Mutating a nanobody against an Hpt domain-containing protein

The target was an Hpt domain-containing protein from Hydrogenophaga: MFDPSKLELLIGPAPDAQRHVLEKLVEELRAALPAMQQACQENQWQVVQNYAHKYRGTSAVVGASSCAEVLGLLEHAIIVSETQPVPQLLASLNEAIANFEHAVIVHLQTLGALNERPDNH

The starting nanobody, numbered sequentially rather than by an antibody scheme, was: QVQLVESGGGLVQAGGSLRLSCAASRSILDFIFMGWYRQAPGKQRELVADIFQHLGNVYADSVKGRFTIARDNAKNTAYLQMNSLKPEDTAVYYCNAISPNQGGETLWGQGTQVTVSS

Backbone model:
């Protein structure tokens, strides 16, 4: 799911600052997923692990907890050489990314309303 | 115990430049976040600039185009290059970081004073 409380402690409630970070992470996760899927098809497990490690940390810090959880499961599966579930975990990641993107949209709309900034769009 | 030590503050005339350093006592390769905050007398602490690992840099609107954040992983140090300084940039500047693992421990430096005279 999505919990922005840590991000707000780091960079405050300003919608523009949060928008920059959150939209960039959504963009990068959406690009990373097909790269991980292709690496999985080619049995390039170190590539899948590198992506999972990179985005797990960032996802956790911004509060994309469902993405961080699935990325952690992906990383663990490869570390223990139990890679059979990786295609299903990538499907779960796709769902988690979609849910995160939707939650970001709602969150940023809420921040805009609370800050009463007429040009926040 | 990881420590952050700021340096490079001082007195400078308006229009001048300073470079702040934030040295960590361990490797910063896996740090998720490093940032600079400032607090002027009677005001709340505010974000100035940050590095989110691979997400790029965020700057406060008041410093965009004048300040640049960077890091040197070999020296375990983040830098804040401050150009075109204005009296309103006068503040204590603090370095902040998040160590790795699960939203890890938030680390703060002691702060360094920057004073910009007109």
């Amino acid at each position: 799911m999505f919990d922005p409380s840590k991000l707000e402690l780091l960079i405050g409630p300003a919608p523009d600052a949060q928008r920059h970070v959150l939209e960039k992470l959504v963009e990068e996760l959406r690009a990373a997923l097909p790269a991980m899927q292709q690496a999985c098809q080619e049995n390039q497990w170190q590539v899948v692990q590198n992506y999972a490690h990179k985005y797990r940390g960032t996802s956790a810090v911004v509060g994309a907890s469902s993405c961080a959880e699935v990325l952690g499961l992906l990383e663990h599966a490869i570390i223990v050489s139990e890679t059979q579930p990786v295609p299903q975990l990538l499907a779960s990641l796709n769902e988690a990314i979609a849910n995160f993107e939707h939650a970001v949209i709602v969150h940023l709309q809420t921040l805009g309303a609370l800050n009463e900034r007429p040009d926040n769009h | 115990q990881v420590q952050l030590v700021e340096s490079g503050g001082g007195l400078v005339q308006a229009g001048g430049s300073l470079r702040l350093s934030c040295a960590a006592s361990r490797s910063i390769l896996d740090f998720i976040f490093m940032g600079w905050y400032r607090q002027a007398p009677g005001k709340q602490r505010e974000l100035v600039a940050d590095i989110f690992q691979h997400l790029g840099n965020v700057y406060a609107d008041s410093v965009k185009g004048r300040f640049t954040i960077a890091r040197d992983n070999a020296k375990n140090t983040a830098y804040l290059q401050m150009n075109s300084l204005k009296p309103e940039d006068t503040a204590v500047y603090y370095c902040n970081a998040i160590s790795p693992n699960q939203g890890g421990e938030t680390l703060w430096g002691q702060g360094t004073q920057v004073t910009v005279s007109s």

All structures and binding effects described here were computed, and it would take experiments to confirm them.

The first trial made the mutation I98F in the binder's CDR3. The starting nanobody had no reliable placement on the target, so the contacts of Ile98 were unknown. The I98F variant was assessed, and the predicted effect was detrimental. It could not be placed reliably either, leaving no contacts to explain why the aromatic ring fared worse. The parent sequence, meaning the best design so far, stayed unchanged.

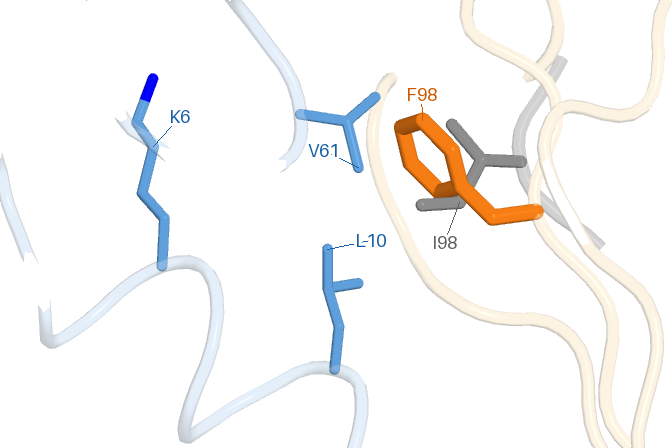
I98F is shown with the old side chain in gray, the new one in orange, and target Lys6, Leu10 and Val61 in blue. These views use one predicted model apiece and draw its polar contacts as dashes; some don't hold up in repeat predictions, and the text doesn't count them.

The second trial tested Q102Y, replacing a CDR3 glutamine that had no known partners. With tyrosine in place, the binder was predicted to bind about as well as before. Its position on the target remained uncertain, and the mutation was not kept.

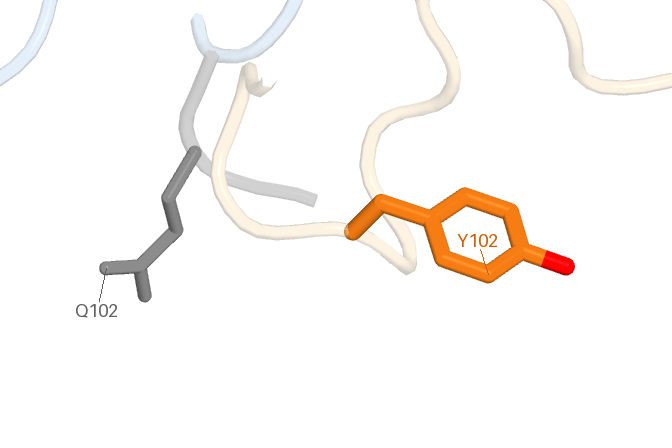
Q102Y is shown with the old binder laid onto the new pose and no target residue near enough to draw.

The third trial altered CDR2 by H54Q, exchanging a histidine of unknown contacts for a flexible amide. The binder's modelled grip stayed about as it was. No dependable binding mode emerged, so the result said little about what this position preferred. His54 was retained.

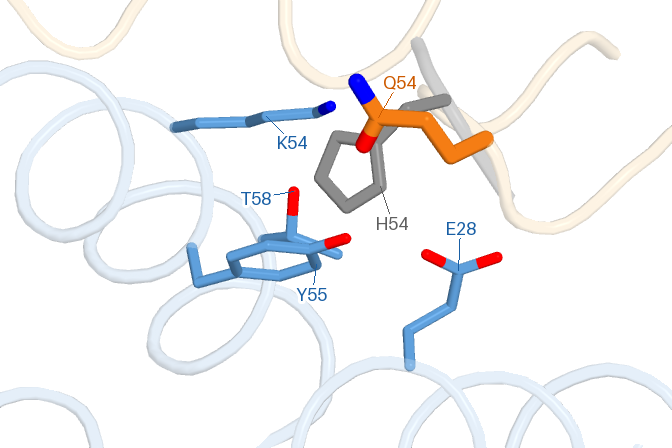
H54Q is shown with target Glu28, Lys54, Tyr55 and Thr58.

The fourth trial combined F33N in CDR1, L55D in CDR2 and G103V in CDR3, all at positions without assigned contacts. The computed verdict was unfavorable, and the placement was still unresolved. Making two hydrophobic side chains polar may have removed useful packing surface, but no single mutation could be blamed. All three were dropped.

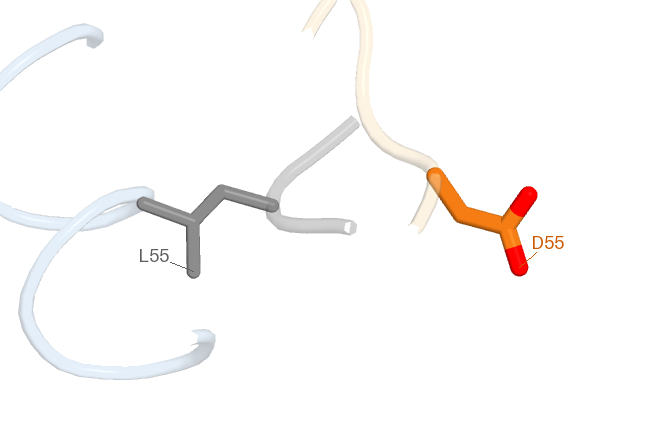
L55D is shown with the old binder laid onto the new pose and no target residue within drawing range.

The fifth trial introduced V58I, adding one carbon to a CDR2 valine whose partners were unknown. With this mutation, the binder was expected to bind better. It now had a credible placement, in which Ile58 rested against target Val21. The longer branch probably reached this hydrophobic surface more easily. The variant became the parent sequence.

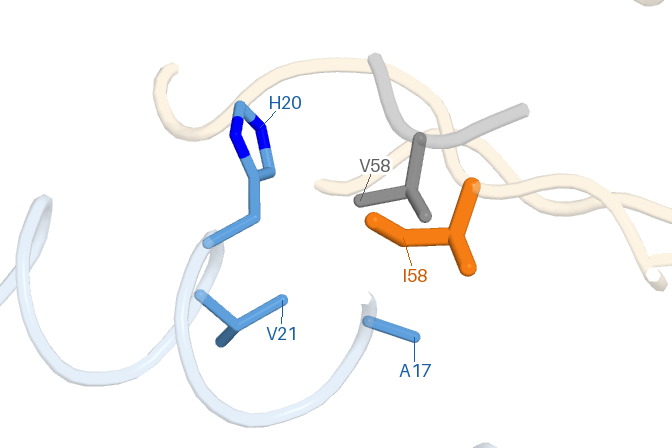
V58I is shown with target Ala17, His20 and Val21.

The sixth trial applied F33L, F52W and G56N. Binder Phe33 had packed against target Leu10. In CDR2, Phe52 had lain against target Leu10, Ile11, Val21 and Val61, while Gly56 had grazed target His20. The predicted grip loosened, and the placement became uncertain again. Resizing two packing residues and replacing a flexible glycine offered several ways to disturb the fit, which this trial could not separate. None of the mutations was kept.

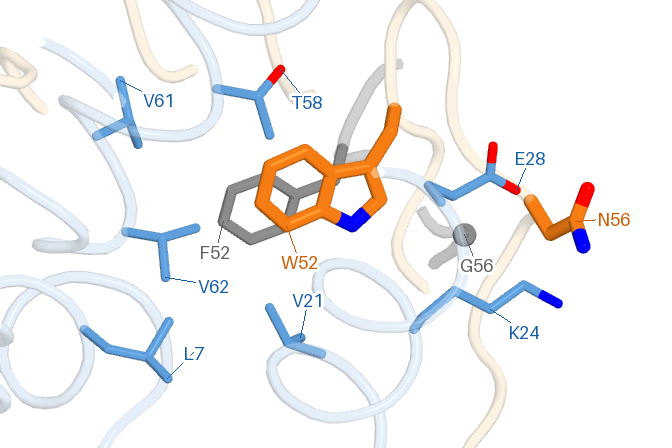
F52W and G56N are shown with target Leu7, Val21, Lys24, Glu28, Thr58, Val61 and Val62.

The seventh trial made N57T in CDR2, where Asn57 had only brushed target His20. The variant was predicted to be worse, and it had no trustworthy placement. So faint a contact hardly explained the loss, although threonine branches close to the backbone and may have suited the loop's shape poorly. Asn57 stayed.

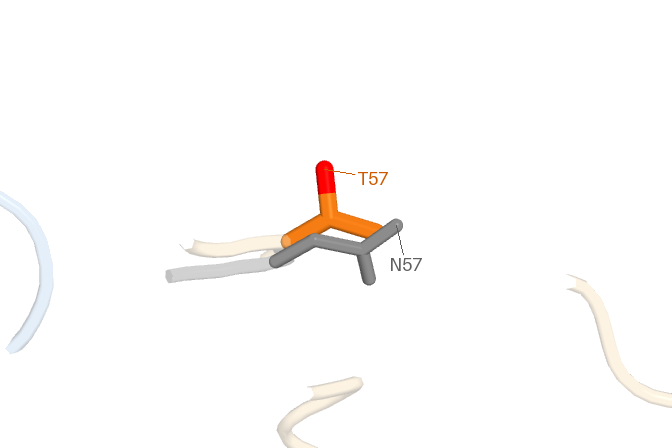
N57T is shown with no target residue close enough to draw.

The eighth trial joined I32V and F33Y in CDR1 with G104S in CDR3. Binder Ile32 had packed against target Gly57 and Val61, and Phe33 against target Leu10, while Gly104 had no consistent partner. With the three mutations in place, predicted binding improved. Val32 and Tyr33 kept the same partners, Ser104 made no lasting contact, and the backbone of binder Leu55 lost a hydrogen bond to target His20. These contacts did not account for the gain. All three mutations entered the parent sequence together.

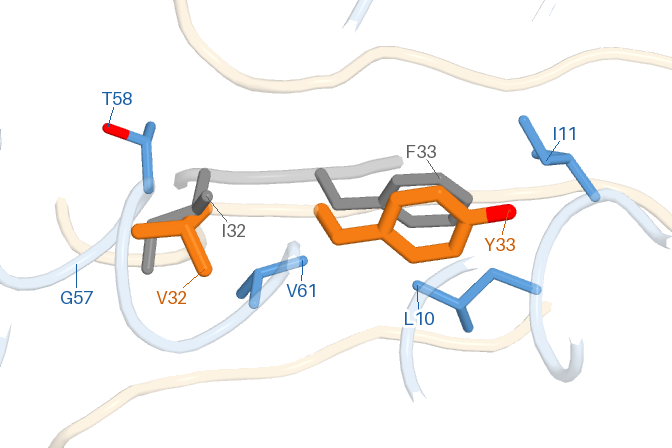
I32V and F33Y are shown with target Leu10, Ile11, Gly57, Thr58 and Val61.

The ninth trial changed the binder by Y33L, H54V and I58N. Tyr33 had rested on target Leu10, and Ile58 on target Ile11, Ala17 and Val21. His54 had hydrogen-bonded to target Glu28 and Thr58 while packing against target Lys54, Tyr55 and Thr58. The modelled grip loosened greatly, and no reliable placement remained. A valine side chain cannot form histidine's hydrogen bonds, and asparagine is a poor match for a hydrophobic patch. Either could have contributed, as could losing the ring at position 33. The set was discarded.

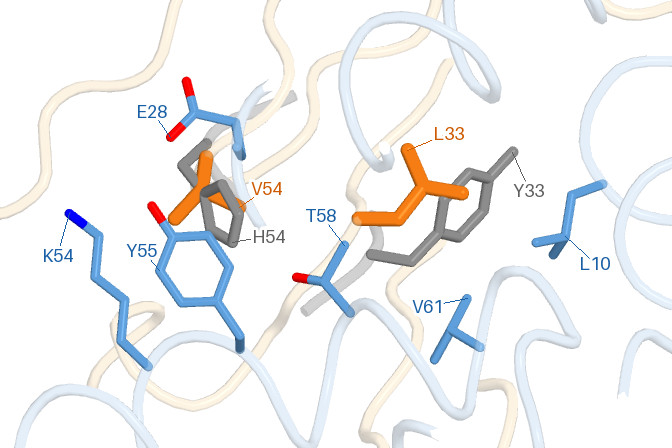
H54V and Y33L are shown with target Leu10, Glu28, Lys54, Tyr55, Thr58 and Val61.

The tenth trial combined F52I, I58V and I98S. Phe52 had contacted target Leu7, Leu10, Ile11, Val21, Val61 and Val62. Ile58 had covered target Ile11, Ala17 and Val21, and Ile98 had met target Leu10. The computed effect was strongly detrimental, and the binder could no longer be positioned with confidence. Each mutation removed nonpolar bulk, so together they probably left the target's hydrophobic face poorly covered. The parent sequence was retained.

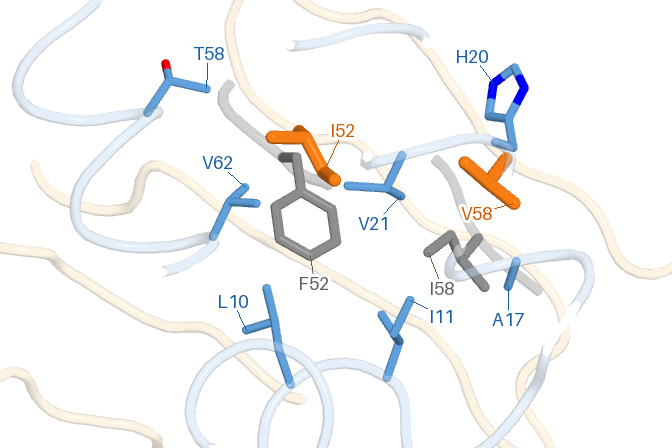
F52I and I58V are shown with target Leu10, Ile11, Ala17, His20, Val21, Thr58 and Val62.

The eleventh trial tested H54S alone, replacing the histidine that bonded to target Glu28 and Thr58 and lay against target Lys54, Tyr55 and Thr58. With serine there, the binder was predicted to bind far worse. Ser54 kept the hydrogen bond to Glu28 but lost the one to Thr58 and all of the ring's packing. Elsewhere, the binder's framework Tyr37 gained contact with target Leu10, and Phe52 lost target Val62. The bond to Glu28 was apparently not enough, suggesting that histidine served both to fill this site and to bridge its polar groups. His54 stayed.

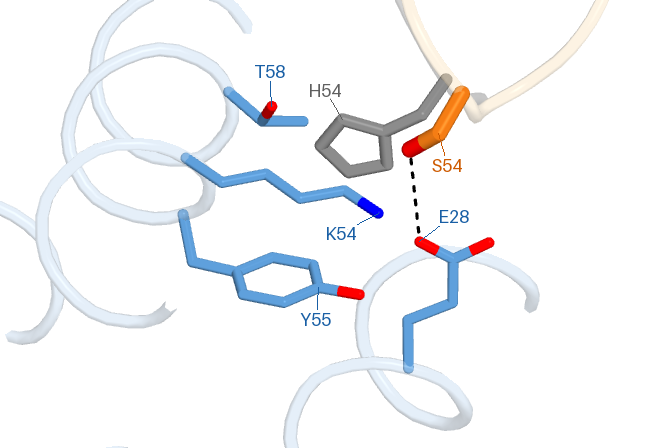
H54S is shown with target Glu28, Lys54, Tyr55 and Thr58.

The twelfth trial altered CDR2 by D50W and Q53H. Asp50 had lightly touched target Ile11, and Gln53 had skimmed target Lys54 and Thr58. The predicted hold on the target weakened sharply, with no dependable placement. Tryptophan may have been too bulky for the space at position 50, though its effect was not separated from that of Q53H. Both were dropped.

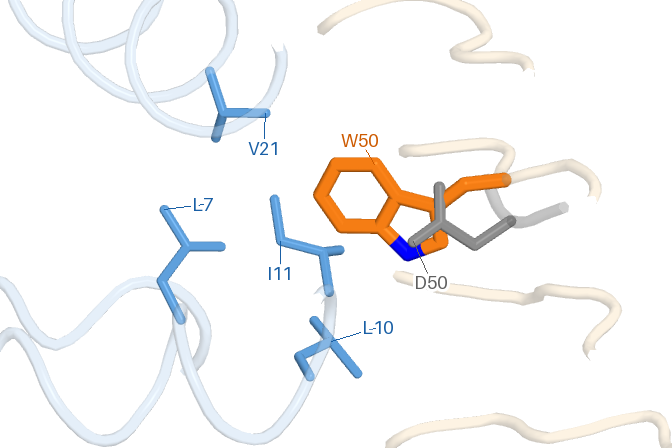
D50W is shown with target Leu7, Leu10, Ile11 and Val21.

The thirteenth trial made P100G in CDR3, where Pro100 had marginal contact with target Gly57. The computed verdict was beneficial. Gly100 touched that residue just as lightly, but binder Val32 and Gln53 both gained packing against target Thr58. Removing proline's rigid ring may have let the neighboring loops settle closer to the target helix. P100G was carried forward.

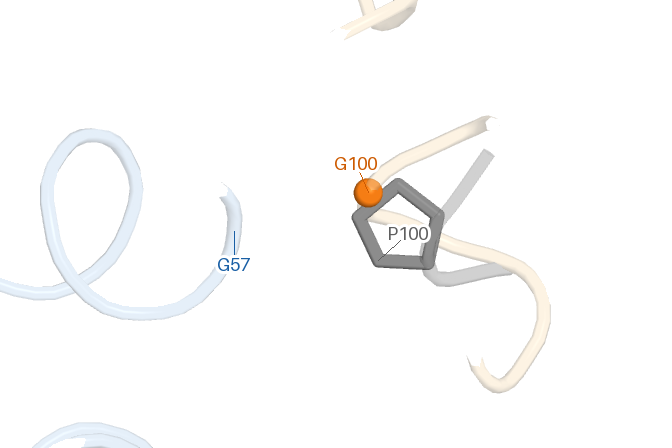
P100G is shown with target Gly57.

The fourteenth trial paired D50T with F52L. Asp50 had grazed target Ile11, while Phe52 had spanned target Leu7, Leu10, Ile11, Val21, Val61 and Val62. With both in place, the binder was expected to bind about the same. Leu52 packed only against target Val21, Thr50 brushed target Leu10 and Ile11, and binder Tyr33 gained a hydrogen bond to the backbone of target Leu10. That bond, or the removal of a charge beside a nonpolar surface, may have offset the lost packing. The pair was not adopted.

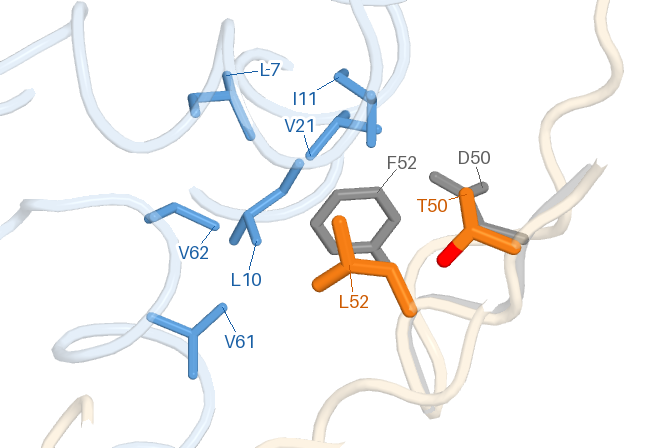
F52L and D50T are shown with target Leu7, Leu10, Ile11, Val21, Val61 and Val62.

The fifteenth trial introduced G56S at a CDR2 glycine that by then had no steady contact with the target. The modelled grip became much looser, and the placement was uncertain. Direct contacts offered no explanation. Glycine allows backbone angles that other residues disfavor, so the loop may have needed it to turn. Gly56 was retained.

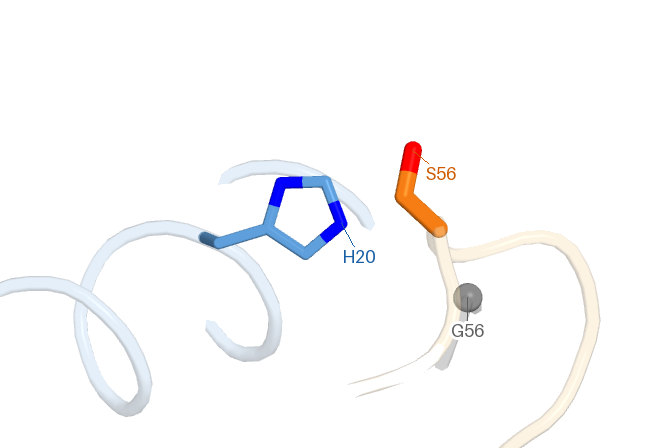
G56S is shown with target His20, the variant having been laid onto the earlier design's pose.

The sixteenth trial tested N96D at the base of CDR3, where Asn96 had just reached target Leu10. The predicted effect was detrimental. Asp96 kept that faint contact, but binder Phe52 lost its packing against target Leu10 and Val62, and Gln53 lost its packing against target Thr58. Since asparagine and aspartate have nearly the same shape, the new charge beside a hydrophobic patch was a plausible cause. Asn96 stayed.

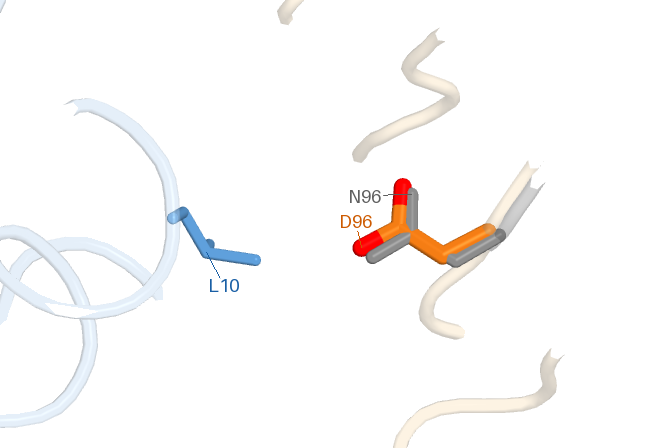
N96D is shown with target Leu10.

The seventeenth trial made S104D in CDR3, where Ser104 had come to brush target Lys6 and Ala60. With aspartate in place, the binder was predicted to bind better. Asp104 only grazed target Ala60, and binder Phe52 lost packing against target Leu10, Ile11 and Val62, so the contacts did not explain the improvement. Longer-range attraction to target Lys6 or Arg56 was possible, although no salt bridge appeared. S104D joined the parent sequence.

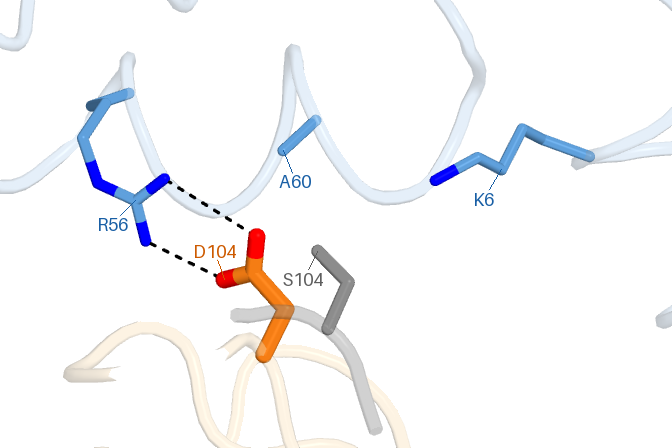
S104D is shown with target Lys6, Arg56 and Ala60.

The eighteenth trial altered the binder by F52W and I98L. Phe52 had been packing against target Leu7, Val21 and Val61, and Ile98 against target Leu10 and Val61. The predicted grip tightened. Trp52 kept the phenylalanine's partners and added target Val62, while Leu98 lay against target Lys6 and Val61. Binder Tyr33 and Ile58 gained packing against target Ile11, and Asn101 gained a hydrogen bond to target Arg56. The larger ring and differently branched leucine may have fitted the surface better, but neither could be credited alone. F52W had also been in the unfavorable sixth trial, a reminder that a group's outcome does not judge each member. Both mutations were kept.

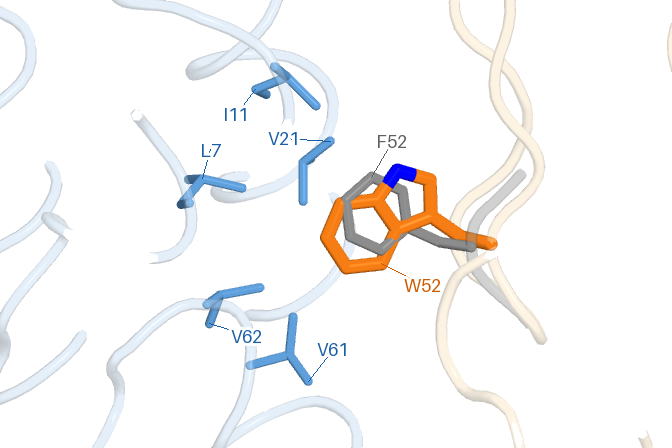
F52W is shown with target Leu7, Ile11, Val21, Val61 and Val62.

That variant was the best overall, carrying I32V, F33Y, F52W, V58I, I98L, P100G and G104D, the last by way of serine. It was predicted to bind far better than the starting nanobody, with a confidently modelled interface.

Its sequence was: QVQLVESGGGLVQAGGSLRLSCAASRSILDFVYMGWYRQAPGKQRELVADIWQHLGNIYADSVKGRFTIARDNAKNTAYLQMNSLKPEDTAVYYCNALSGNQGDETLWGQGTQVTVSS

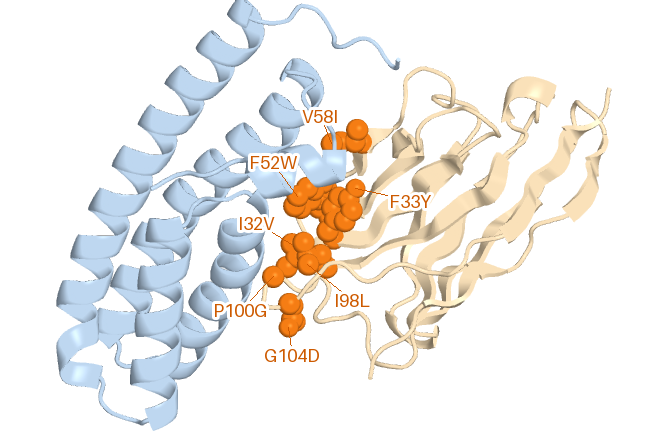
The final complex is shown with the target in pale blue, the binder in pale orange, and side chains that differ from the start as orange spheres.

Overall, the predictions favored a binder that covered the hydrophobic helical surface formed by target Leu7, Leu10, Ile11, Ala17, Val21, Val61 and Val62. On the binder, this meant a large aromatic at position 52, isoleucine at 58, and an aliphatic residue at 98, supported by Val32, Tyr33 and framework Leu47. Leucine at 52 was tolerated alongside D50T but brought no gain.

At the polar edge, the predictions favored histidine at binder position 54, where it could both pack and hydrogen-bond to target Glu28 and Thr58. Beside it, binder Leu55 lay against target Lys24, Leu25 and Thr58, with its backbone bonded to target His20. Further hydrogen bonds linked framework Tyr37 to the backbone of target Leu10, and binder Asn101 and the Gly100 backbone to target Arg56. Glycine was preferred at binder positions 56 and 100, possibly for loop shape, and aspartate at 104.

The predictions argued against serine at binder position 54 or 56, threonine at 57, aspartate at 96 and, in the starting sequence, phenylalanine at 98. Less directly, combined mutations warned against a bulky ring at 50 and against shrinking several of the hydrophobic contact residues or making them polar.